# Designing a minibinder against Glutaredoxin 3

The target is Glutaredoxin 3.

Target sequence: MANVEIYTKETCPYCHRAKALLSSKGVSFQELPIDGNAAKREEMIKRSGRTTVPQIFIDAQHIGGCDDLYALDARGGLDPLLK

Starting minibinder sequence: SIRELLRKARDFIRDAFRVYFEVMADPSLSRRDKREVREAMRFLTNFKERVMRRVRRFPGLSREEEEKVDDLMESLEEMEHVVRHR

A model of the two together, with the target as the first chain:
């Protein structure tokens, strides 16, 4: 089982969209909320080079945000990483 | 209080957004069901206006409260874009 991590904010629509895709694939993921957590936000920025949510990592590989996750899935690259 | 109002608005929107995307990702739901849920999201415009009207009645918001308002408005605007262009 792949180790899936996603940095989120509670009301971010793209965060909810990304989680729905991952759940539809039947995978569990570790949610890393950054709401009111400066240390966690800085962690996301250091790991991803990005300041926005969501940011998705699979087995420590940075996938990107919601659009990057959907694009990877559309080209058939997501399922092999989740195995 | 303004803190309570912002918390309730956040919780409501979080739950509404979660349900929306769960519905859209569910292959067992009909196109009609998904369309009805999409149309129900039209409340977003009125909701944004109601929140801002209430916020304007609270002079002297803390920096934390201002940030929460900004985050909420950005989330609502992003969701309107998602609903309209998806």

All structures and effects described here are computed predictions rather than measurements, and real binding may differ.

## Helix 3 and the target's loops

Trial 1 changes the starting binder's serine 75 to glutamine and valine 82 to isoleucine, both in helix 3. Ser75 packs against the target's Thr11 and hydrogen-bonds to both its side chain and its backbone, while Val82 rests on the target's Tyr14. The variant is predicted to bind far more weakly, so the starting design remains the baseline. No reliable bound arrangement emerges. Glutamine may be too long for serine's close-range hydrogen bonds, but this trial cannot separate the two mutations.

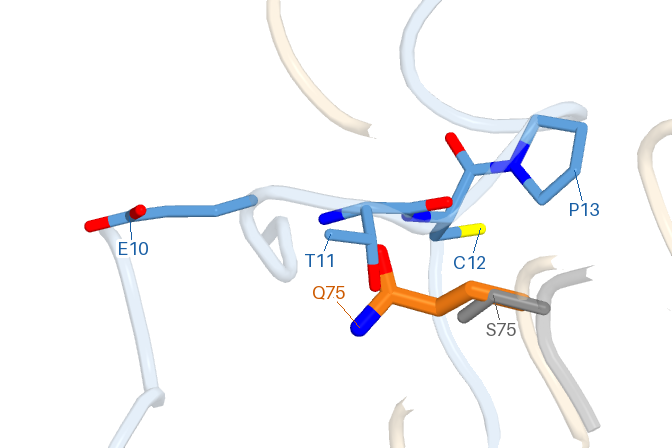
Serine 75 to glutamine, overlaid on the earlier design's pose near target Glu10, Thr11, Cys12 and Pro13, with the old side chain gray, the new one orange and target residues blue. Throughout, dashed lines are the polar contacts of just the one model drawn; the text goes by what most predictions agree on, which may be fewer bonds.

Trial 2 changes aspartate 71 to glutamate, further back along helix 3, where Asp71 only grazes the target's Lys9. The modelled interaction gets stronger, and this design becomes the baseline. The contacts do not explain the gain: Glu71 lies near the target's Asp35, a like charge that would ordinarily repel it.

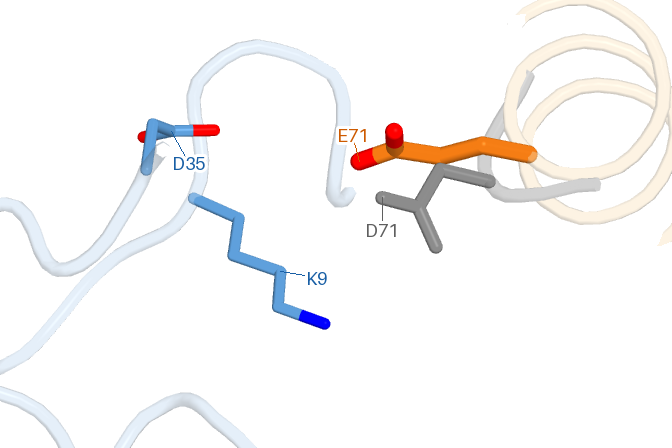
Aspartate 71 to glutamate, with target Lys9 and Asp35.

Trial 3 changes glutamate 71 to glutamine, removing the charge beside the target's Asp35. The mutation is predicted to be neutral, and Glu71 stays. Gln71 makes no lasting contact with the target, which suggests that a negative charge is not essential here.

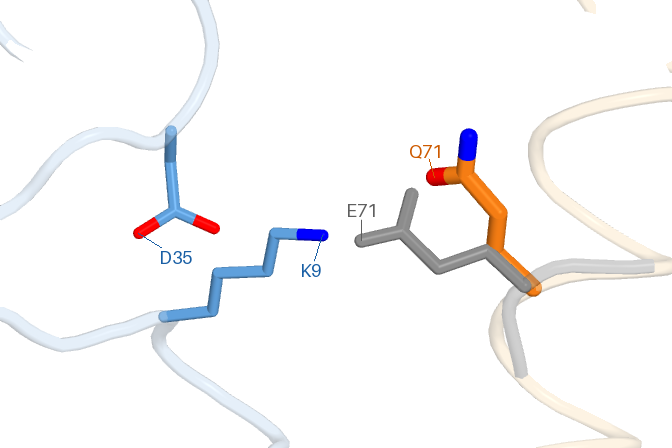
Glutamate 71 to glutamine, with target Lys9 and Asp35.

## The surface around the target's Thr11 and Pro13

Trial 4 changes arginine 10 to tyrosine and phenylalanine 21 to tyrosine, both in the binder's helix 1. Arg10 forms a salt bridge with the target's Glu10 and leans on Thr11, while Phe21 covers the target's Pro13, His16 and Arg17. The design comes out far behind in the prediction and is dropped. The model cannot place it on the target with confidence. Tyr10 cannot form a salt bridge, and Tyr21 could bury a hydroxyl without a partner; either or both may be responsible.

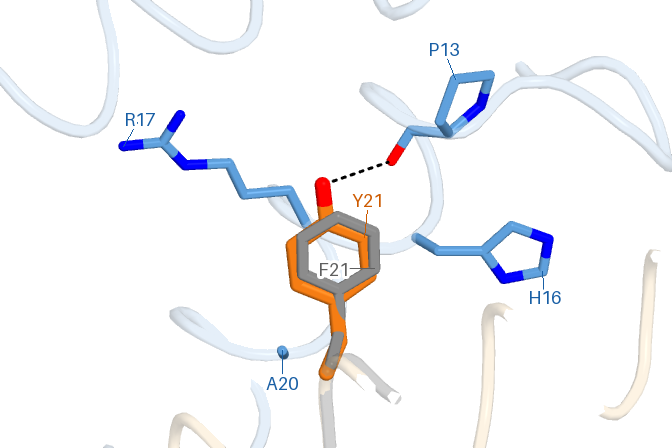
Phenylalanine 21 to tyrosine, with target Pro13, His16, Arg17 and Ala20.

In trial 5, helix 1 receives isoleucine 13 to phenylalanine and glutamate 22 to aspartate. Ile13 sits against the target's Thr11, and Glu22 just brushes the target's Ala20. This variant is expected to be a much weaker binder, leaving the baseline as it is. No dependable complex is found. A phenyl ring might crowd Thr11, although aspartate, which suits helices less well than glutamate, could also contribute.

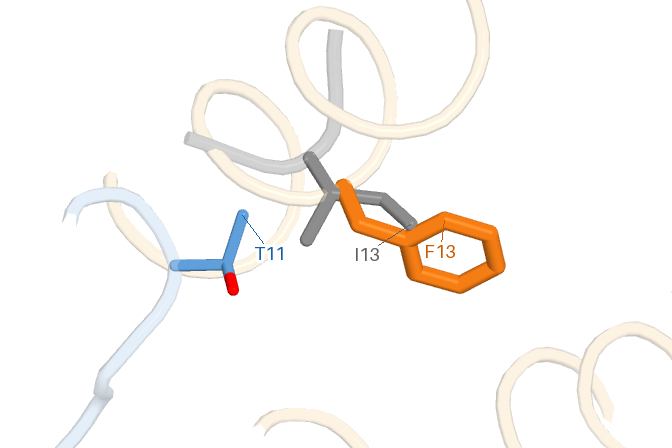
Isoleucine 13 to phenylalanine, with target Thr11.

Trial 6 changes serine 75 to phenylalanine alone, replacing the residue that hydrogen-bonds to the target's Thr11. The mutation is predicted to be strongly deleterious, and Ser75 is kept. Again there is no trustworthy pose, and this time a single change accounts for it. Phenylalanine lacks the hydroxyl and probably needs more room than this close approach to the target's loop allows.

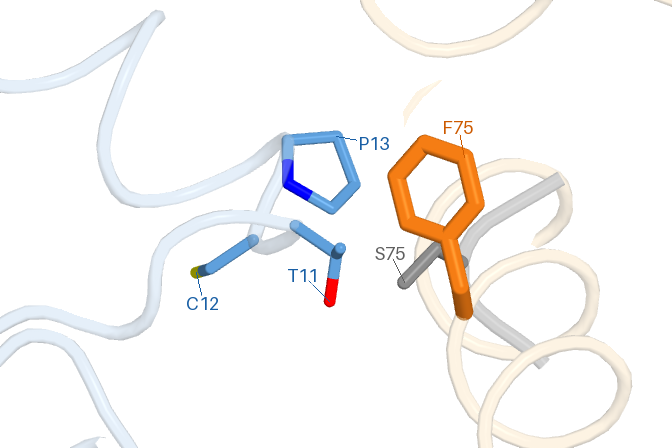
Serine 75 to phenylalanine, with target Thr11, Cys12 and Pro13.

Trial 7 combines isoleucine 13 to valine with valine 82 to isoleucine. The old residues pack against the target's Thr11 and Tyr14, respectively. The design is predicted to bind more tightly, and both mutations join Glu71 in the new baseline. Val13 still touches Thr11 despite being smaller, while Ile82 now reaches the target's Pro13 as well as Tyr14. A better fit of nonpolar surfaces is a plausible reason, though neither mutation can take the credit alone. Since Ile82 is tolerated here, Gln75 becomes the likelier cause of the loss in trial 1.

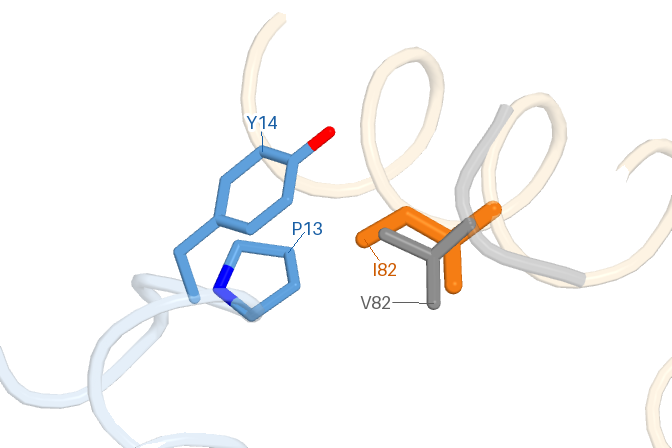
Valine 82 to isoleucine, with target Pro13 and Tyr14.

Trial 8 changes arginine 18 to leucine in helix 1 and serine 75 to proline in helix 3. Arg18 has only a glancing contact with the target's His16, whereas Ser75 holds Thr11 through hydrogen bonds. The modelled interaction gets much weaker, and neither mutation is kept. The binder has no well-defined placement. Proline removes the hydroxyl and tends to disrupt a helix, making it the natural suspect, although Leu18 is not tested separately.

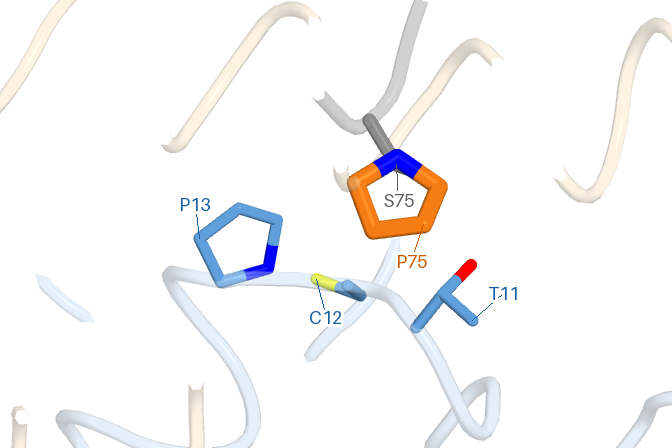
Serine 75 to proline, overlaid on the earlier design's pose near target Thr11, Cys12 and Pro13.

## Positions away from the contact surface

Trial 9 changes glutamate 65 to aspartate, at a helix 3 position with no regular contact with the target. The variant comes out behind in the prediction, so Glu65 remains. Asp65 is just as uninvolved, and elsewhere the binder's Glu78 picks up packing against the target's Tyr14. Neither observation explains the loss; aspartate's lower helix propensity is one possibility.

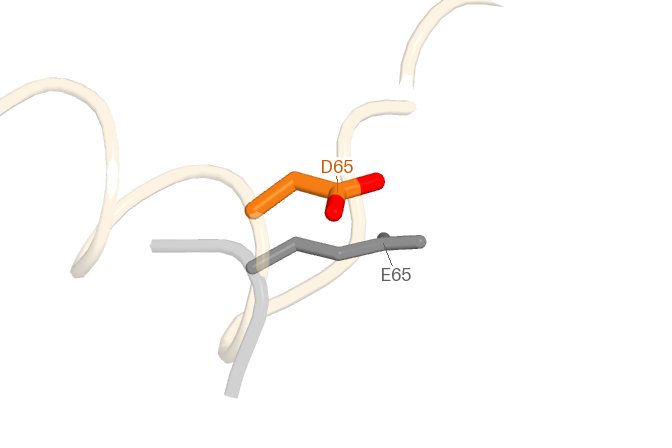
Glutamate 65 to aspartate, with no target residue near enough to show.

Trial 10 changes phenylalanine 58 to tyrosine, in a binder loop that does not engage the target at this position. Predicted binding is essentially unchanged, and the baseline keeps Phe58. Tyr58 also stays clear of the target, so its hydroxyl presumably has little to help or hinder.

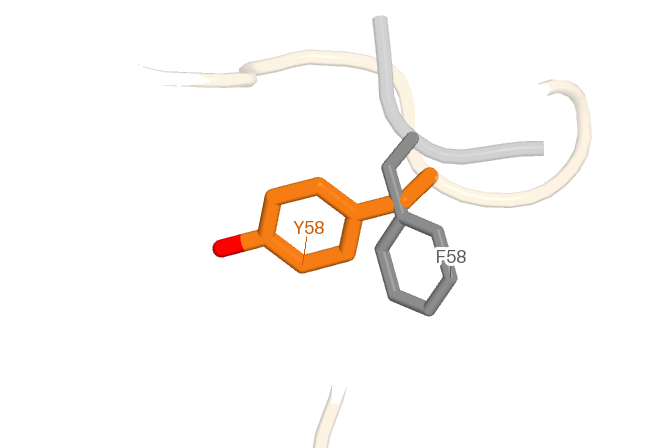
Phenylalanine 58 to tyrosine, with no target residue within drawing range.

Trial 11 changes valine 51 to leucine in helix 2, where Val51 has no persistent target contact. The design comes out level in the prediction and is not carried forward. Leu51 makes no such contact either, and the binder seems to accommodate the slightly larger nonpolar side chain.

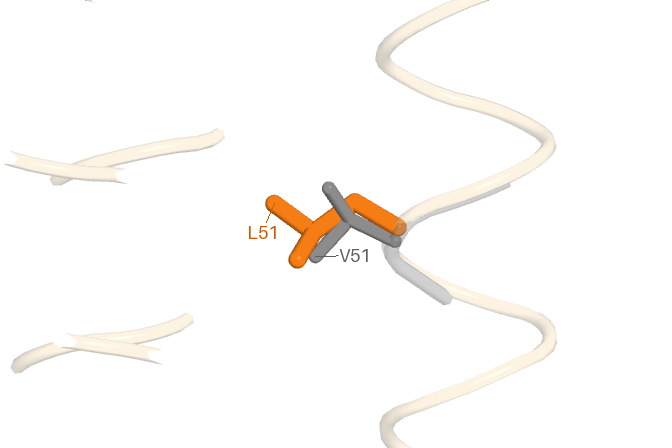
Valine 51 to leucine, with no target residue close enough to appear.

## The rim and centre of the interface

Trial 12 changes glutamate 66 to arginine and glutamate 71 to aspartate, both in helix 3. Glu66 does not engage the target. In the current baseline, Glu71 forms a salt bridge with the target's Lys9 while still lying near Asp35. The variant is expected to be a weaker binder and is set aside. Neither new residue holds a target contact, though the binder's Glu78 again packs against Tyr14. The lost salt bridge or the charge reversal at position 66 could matter, but their effects are entangled here.

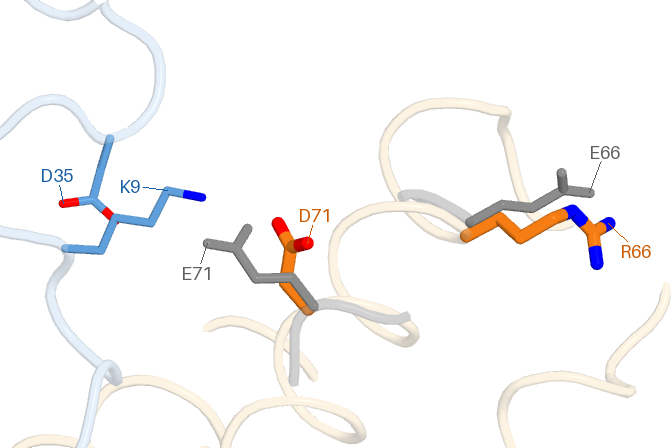
Glutamate 71 to aspartate and glutamate 66 to arginine, with target Lys9 and Asp35.

Trial 13 changes phenylalanine 17 to glutamate. From helix 1, the Phe17 ring spans the target's Thr11, Pro13 and His16. The design is predicted to bind far more weakly, so Phe17 stays. No convincing bound pose remains. The likely reason is that a broad nonpolar surface gives way to a charged group, which is costly to take out of water and bury.

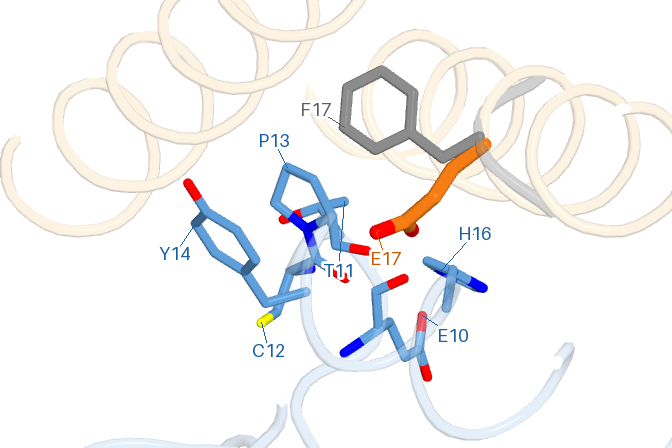
Phenylalanine 17 to glutamate, overlaid on the earlier design's pose near target Glu10, Thr11, Cys12, Pro13, Tyr14 and His16.

Trial 14 pairs phenylalanine 58 to tyrosine with glutamate 71 to aspartate. Phe58 is away from the target, and Glu71 sits by the target's Lys9 and Asp35. The pair is predicted to be neutral, and the baseline stands. This time Asp71 keeps the Lys9 salt bridge, and the binder's Glu78 adds packing on Tyr14. Aspartate can evidently serve in this background, which points to Arg66, alone or together with Asp71, as the cause in trial 12. It also shows that glutamate's advantage in trial 2 may depend on context.

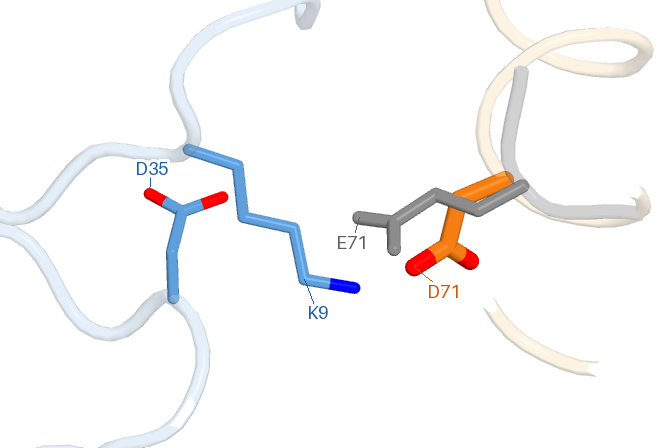
Glutamate 71 to aspartate, with target Lys9 and Asp35.

Trial 15 changes arginine 10 to asparagine and arginine 18 to glycine. Arg10 pairs with the target's Glu10 and packs on Thr11, while Arg18 skims the target's His16. The modelled interaction stays about as strong, and neither mutation is adopted. Asn10 hydrogen-bonds to Glu10, and Gly18 remains marginally in touch with His16. The binder also loses the salt bridge from Arg14 to Glu10 and the packing of Ala25 against the target's Ala20. A neutral hydrogen bond may therefore be enough to satisfy Glu10.

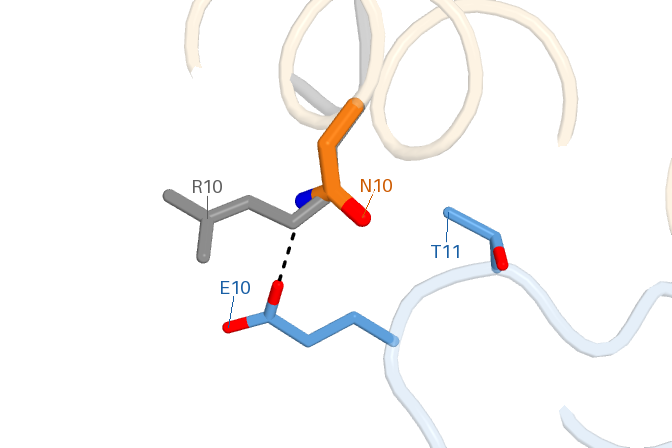
Arginine 10 to asparagine, with target Glu10 and Thr11.

Trial 16 changes glutamate 71 to methionine, replacing the carboxylate near the target's Lys9 and Asp35 with a nonpolar chain. The variant is expected to bind about equally well, and Glu71 is retained. Met71 has no stable target contact. As with glutamine, losing attraction to Lys9 may be offset by relieving repulsion from Asp35.

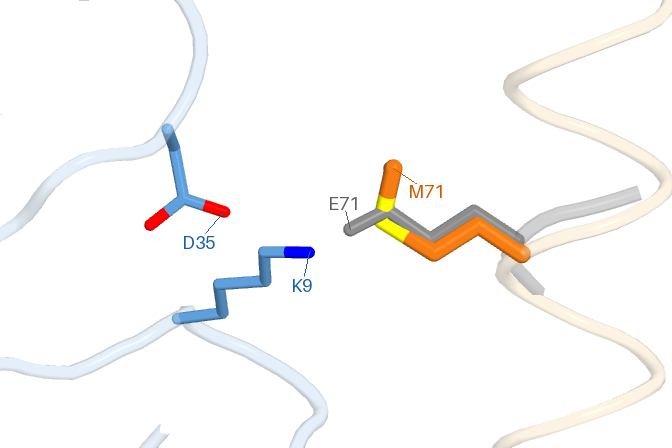
Glutamate 71 to methionine, with target Lys9 and Asp35.

Trial 17 changes arginine 14 to glutamine in helix 1 and arginine 86 to phenylalanine at the binder's C-terminus. Arg14 packs against the target's Glu10 and forms a salt bridge with it, while Arg86 lies near a like charge, the target's Arg17. Together the mutations are predicted to be deleterious, and both are discarded. Gln14 keeps the packing without the salt bridge, and Phe86 rests on Arg17. The binder's Asp11 and Glu71 also lose their like-charge approaches to Glu10 and Asp35. The missing salt bridge may outweigh these apparent benefits, but trial 15 loses it without penalty, so the cause is uncertain.

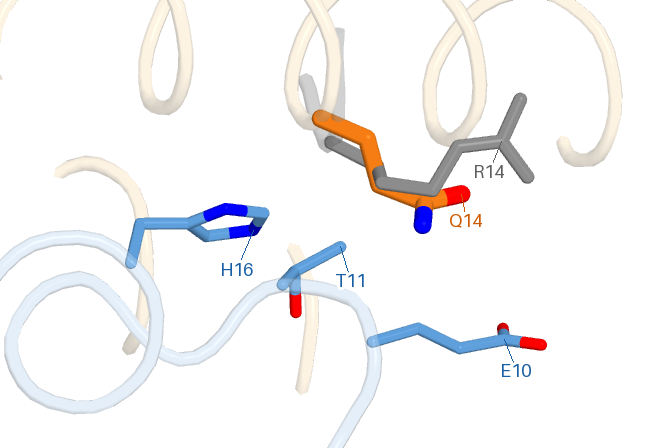
Arginine 14 to glutamine, with target Glu10, Thr11 and His16.

Trial 18 changes arginine 10 to glutamine and phenylalanine 17 to tyrosine. Arg10 contacts the target's Glu10 and Thr11, and Phe17 lies across Thr11, Pro13 and His16. The modelled interaction gets weaker, so the baseline is unchanged. Tyr17 preserves the ring's contacts, but Gln10 touches only Thr11. The binder's Arg7 gains a salt bridge with Glu10, while Ser75 loses its hydrogen bond to the Thr11 side chain. The added hydroxyl may disturb the fit around Thr11, though Gln10 could equally be involved.

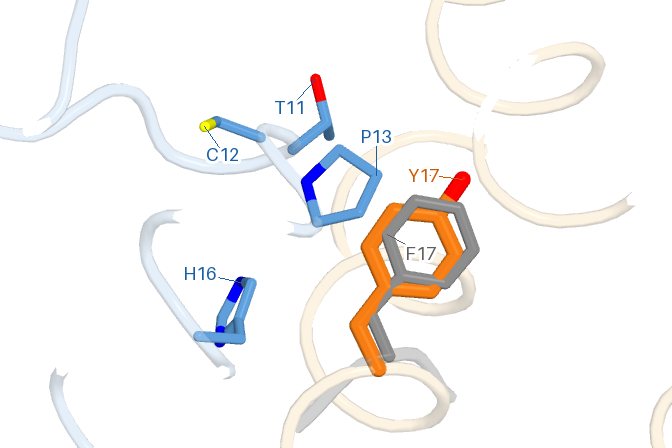
Phenylalanine 17 to tyrosine, with target Thr11, Cys12, Pro13 and His16.

Trial 19 changes arginine 10 to methionine, again with phenylalanine 17 to tyrosine. These replace the same salt bridge to the target's Glu10 and the same ring over Thr11, Pro13 and His16. The design comes out far behind in the prediction and is not kept. Met10 packs on Thr11 without engaging Glu10, and Tyr17 keeps the old ring's partners. Only position 10 differs from trial 18, so the larger loss suggests that, at least alongside Tyr17, a polar side chain suits the neighbourhood of Glu10 better than a nonpolar one.

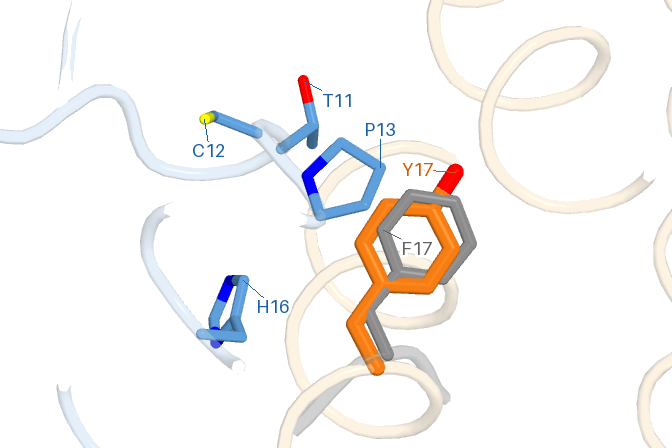
Phenylalanine 17 to tyrosine in the Met10 variant, with target Thr11, Cys12, Pro13 and His16.

## The complex as a whole

The best design is the baseline from trial 7, carrying aspartate 71 to glutamate, isoleucine 13 to valine and valine 82 to isoleucine. It is predicted to bind more tightly than the starting design, with a confidently modelled interface.

Final sequence: SIRELLRKARDFVRDAFRVYFEVMADPSLSRRDKREVREAMRFLTNFKERVMRRVRRFPGLSREEEEKVDELMESLEEMEHIVRHR

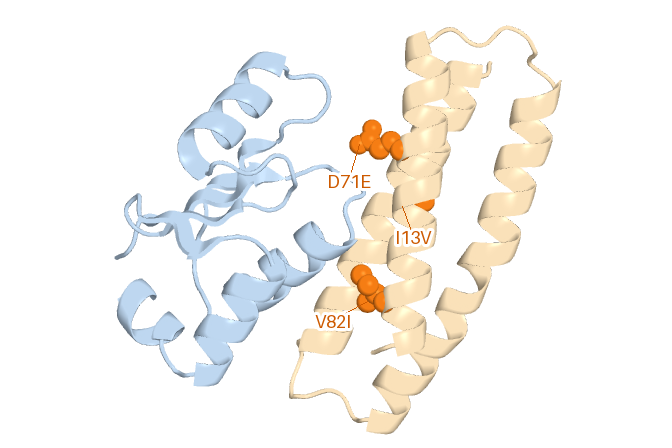
The final complex, with the target pale blue, the binder pale orange and side chains that differ from the start as orange spheres.

## What the target wants from a binder

The predictions favor a binder whose helices 1 and 3 close around the target's Thr11 and Pro13. The clearest preferences, each supported by a single mutation, are for a small hydrogen-bonding serine at binder position 75 and a nonpolar aromatic ring at 17. Phe21 extends the packing over the target's Pro13, His16 and Arg17. Val13 against Thr11 and Ile82 against Pro13 and Tyr14 are favored as a pair. The binder's Glu78 and Met79 also pack on Pro13, but are untested.

At the rim, the predictions favor giving the target's Glu10 a polar partner, either salt bridges from the binder's Arg10 and Arg14 or a hydrogen bond from Asn10. Binder position 71 is permissive: glutamate is retained, but glutamine, methionine and, in one background, aspartate do about as well.

The changes most clearly disfavored are replacing Ser75 with a bulky residue, putting a negative charge at position 17 and, despite its lack of target contact, shortening Glu65 to aspartate. Proline at 75, phenylalanine at 13, tyrosine at 17 or 21, and methionine or tyrosine at 10 also look best avoided, although each appears only in combination with another mutation.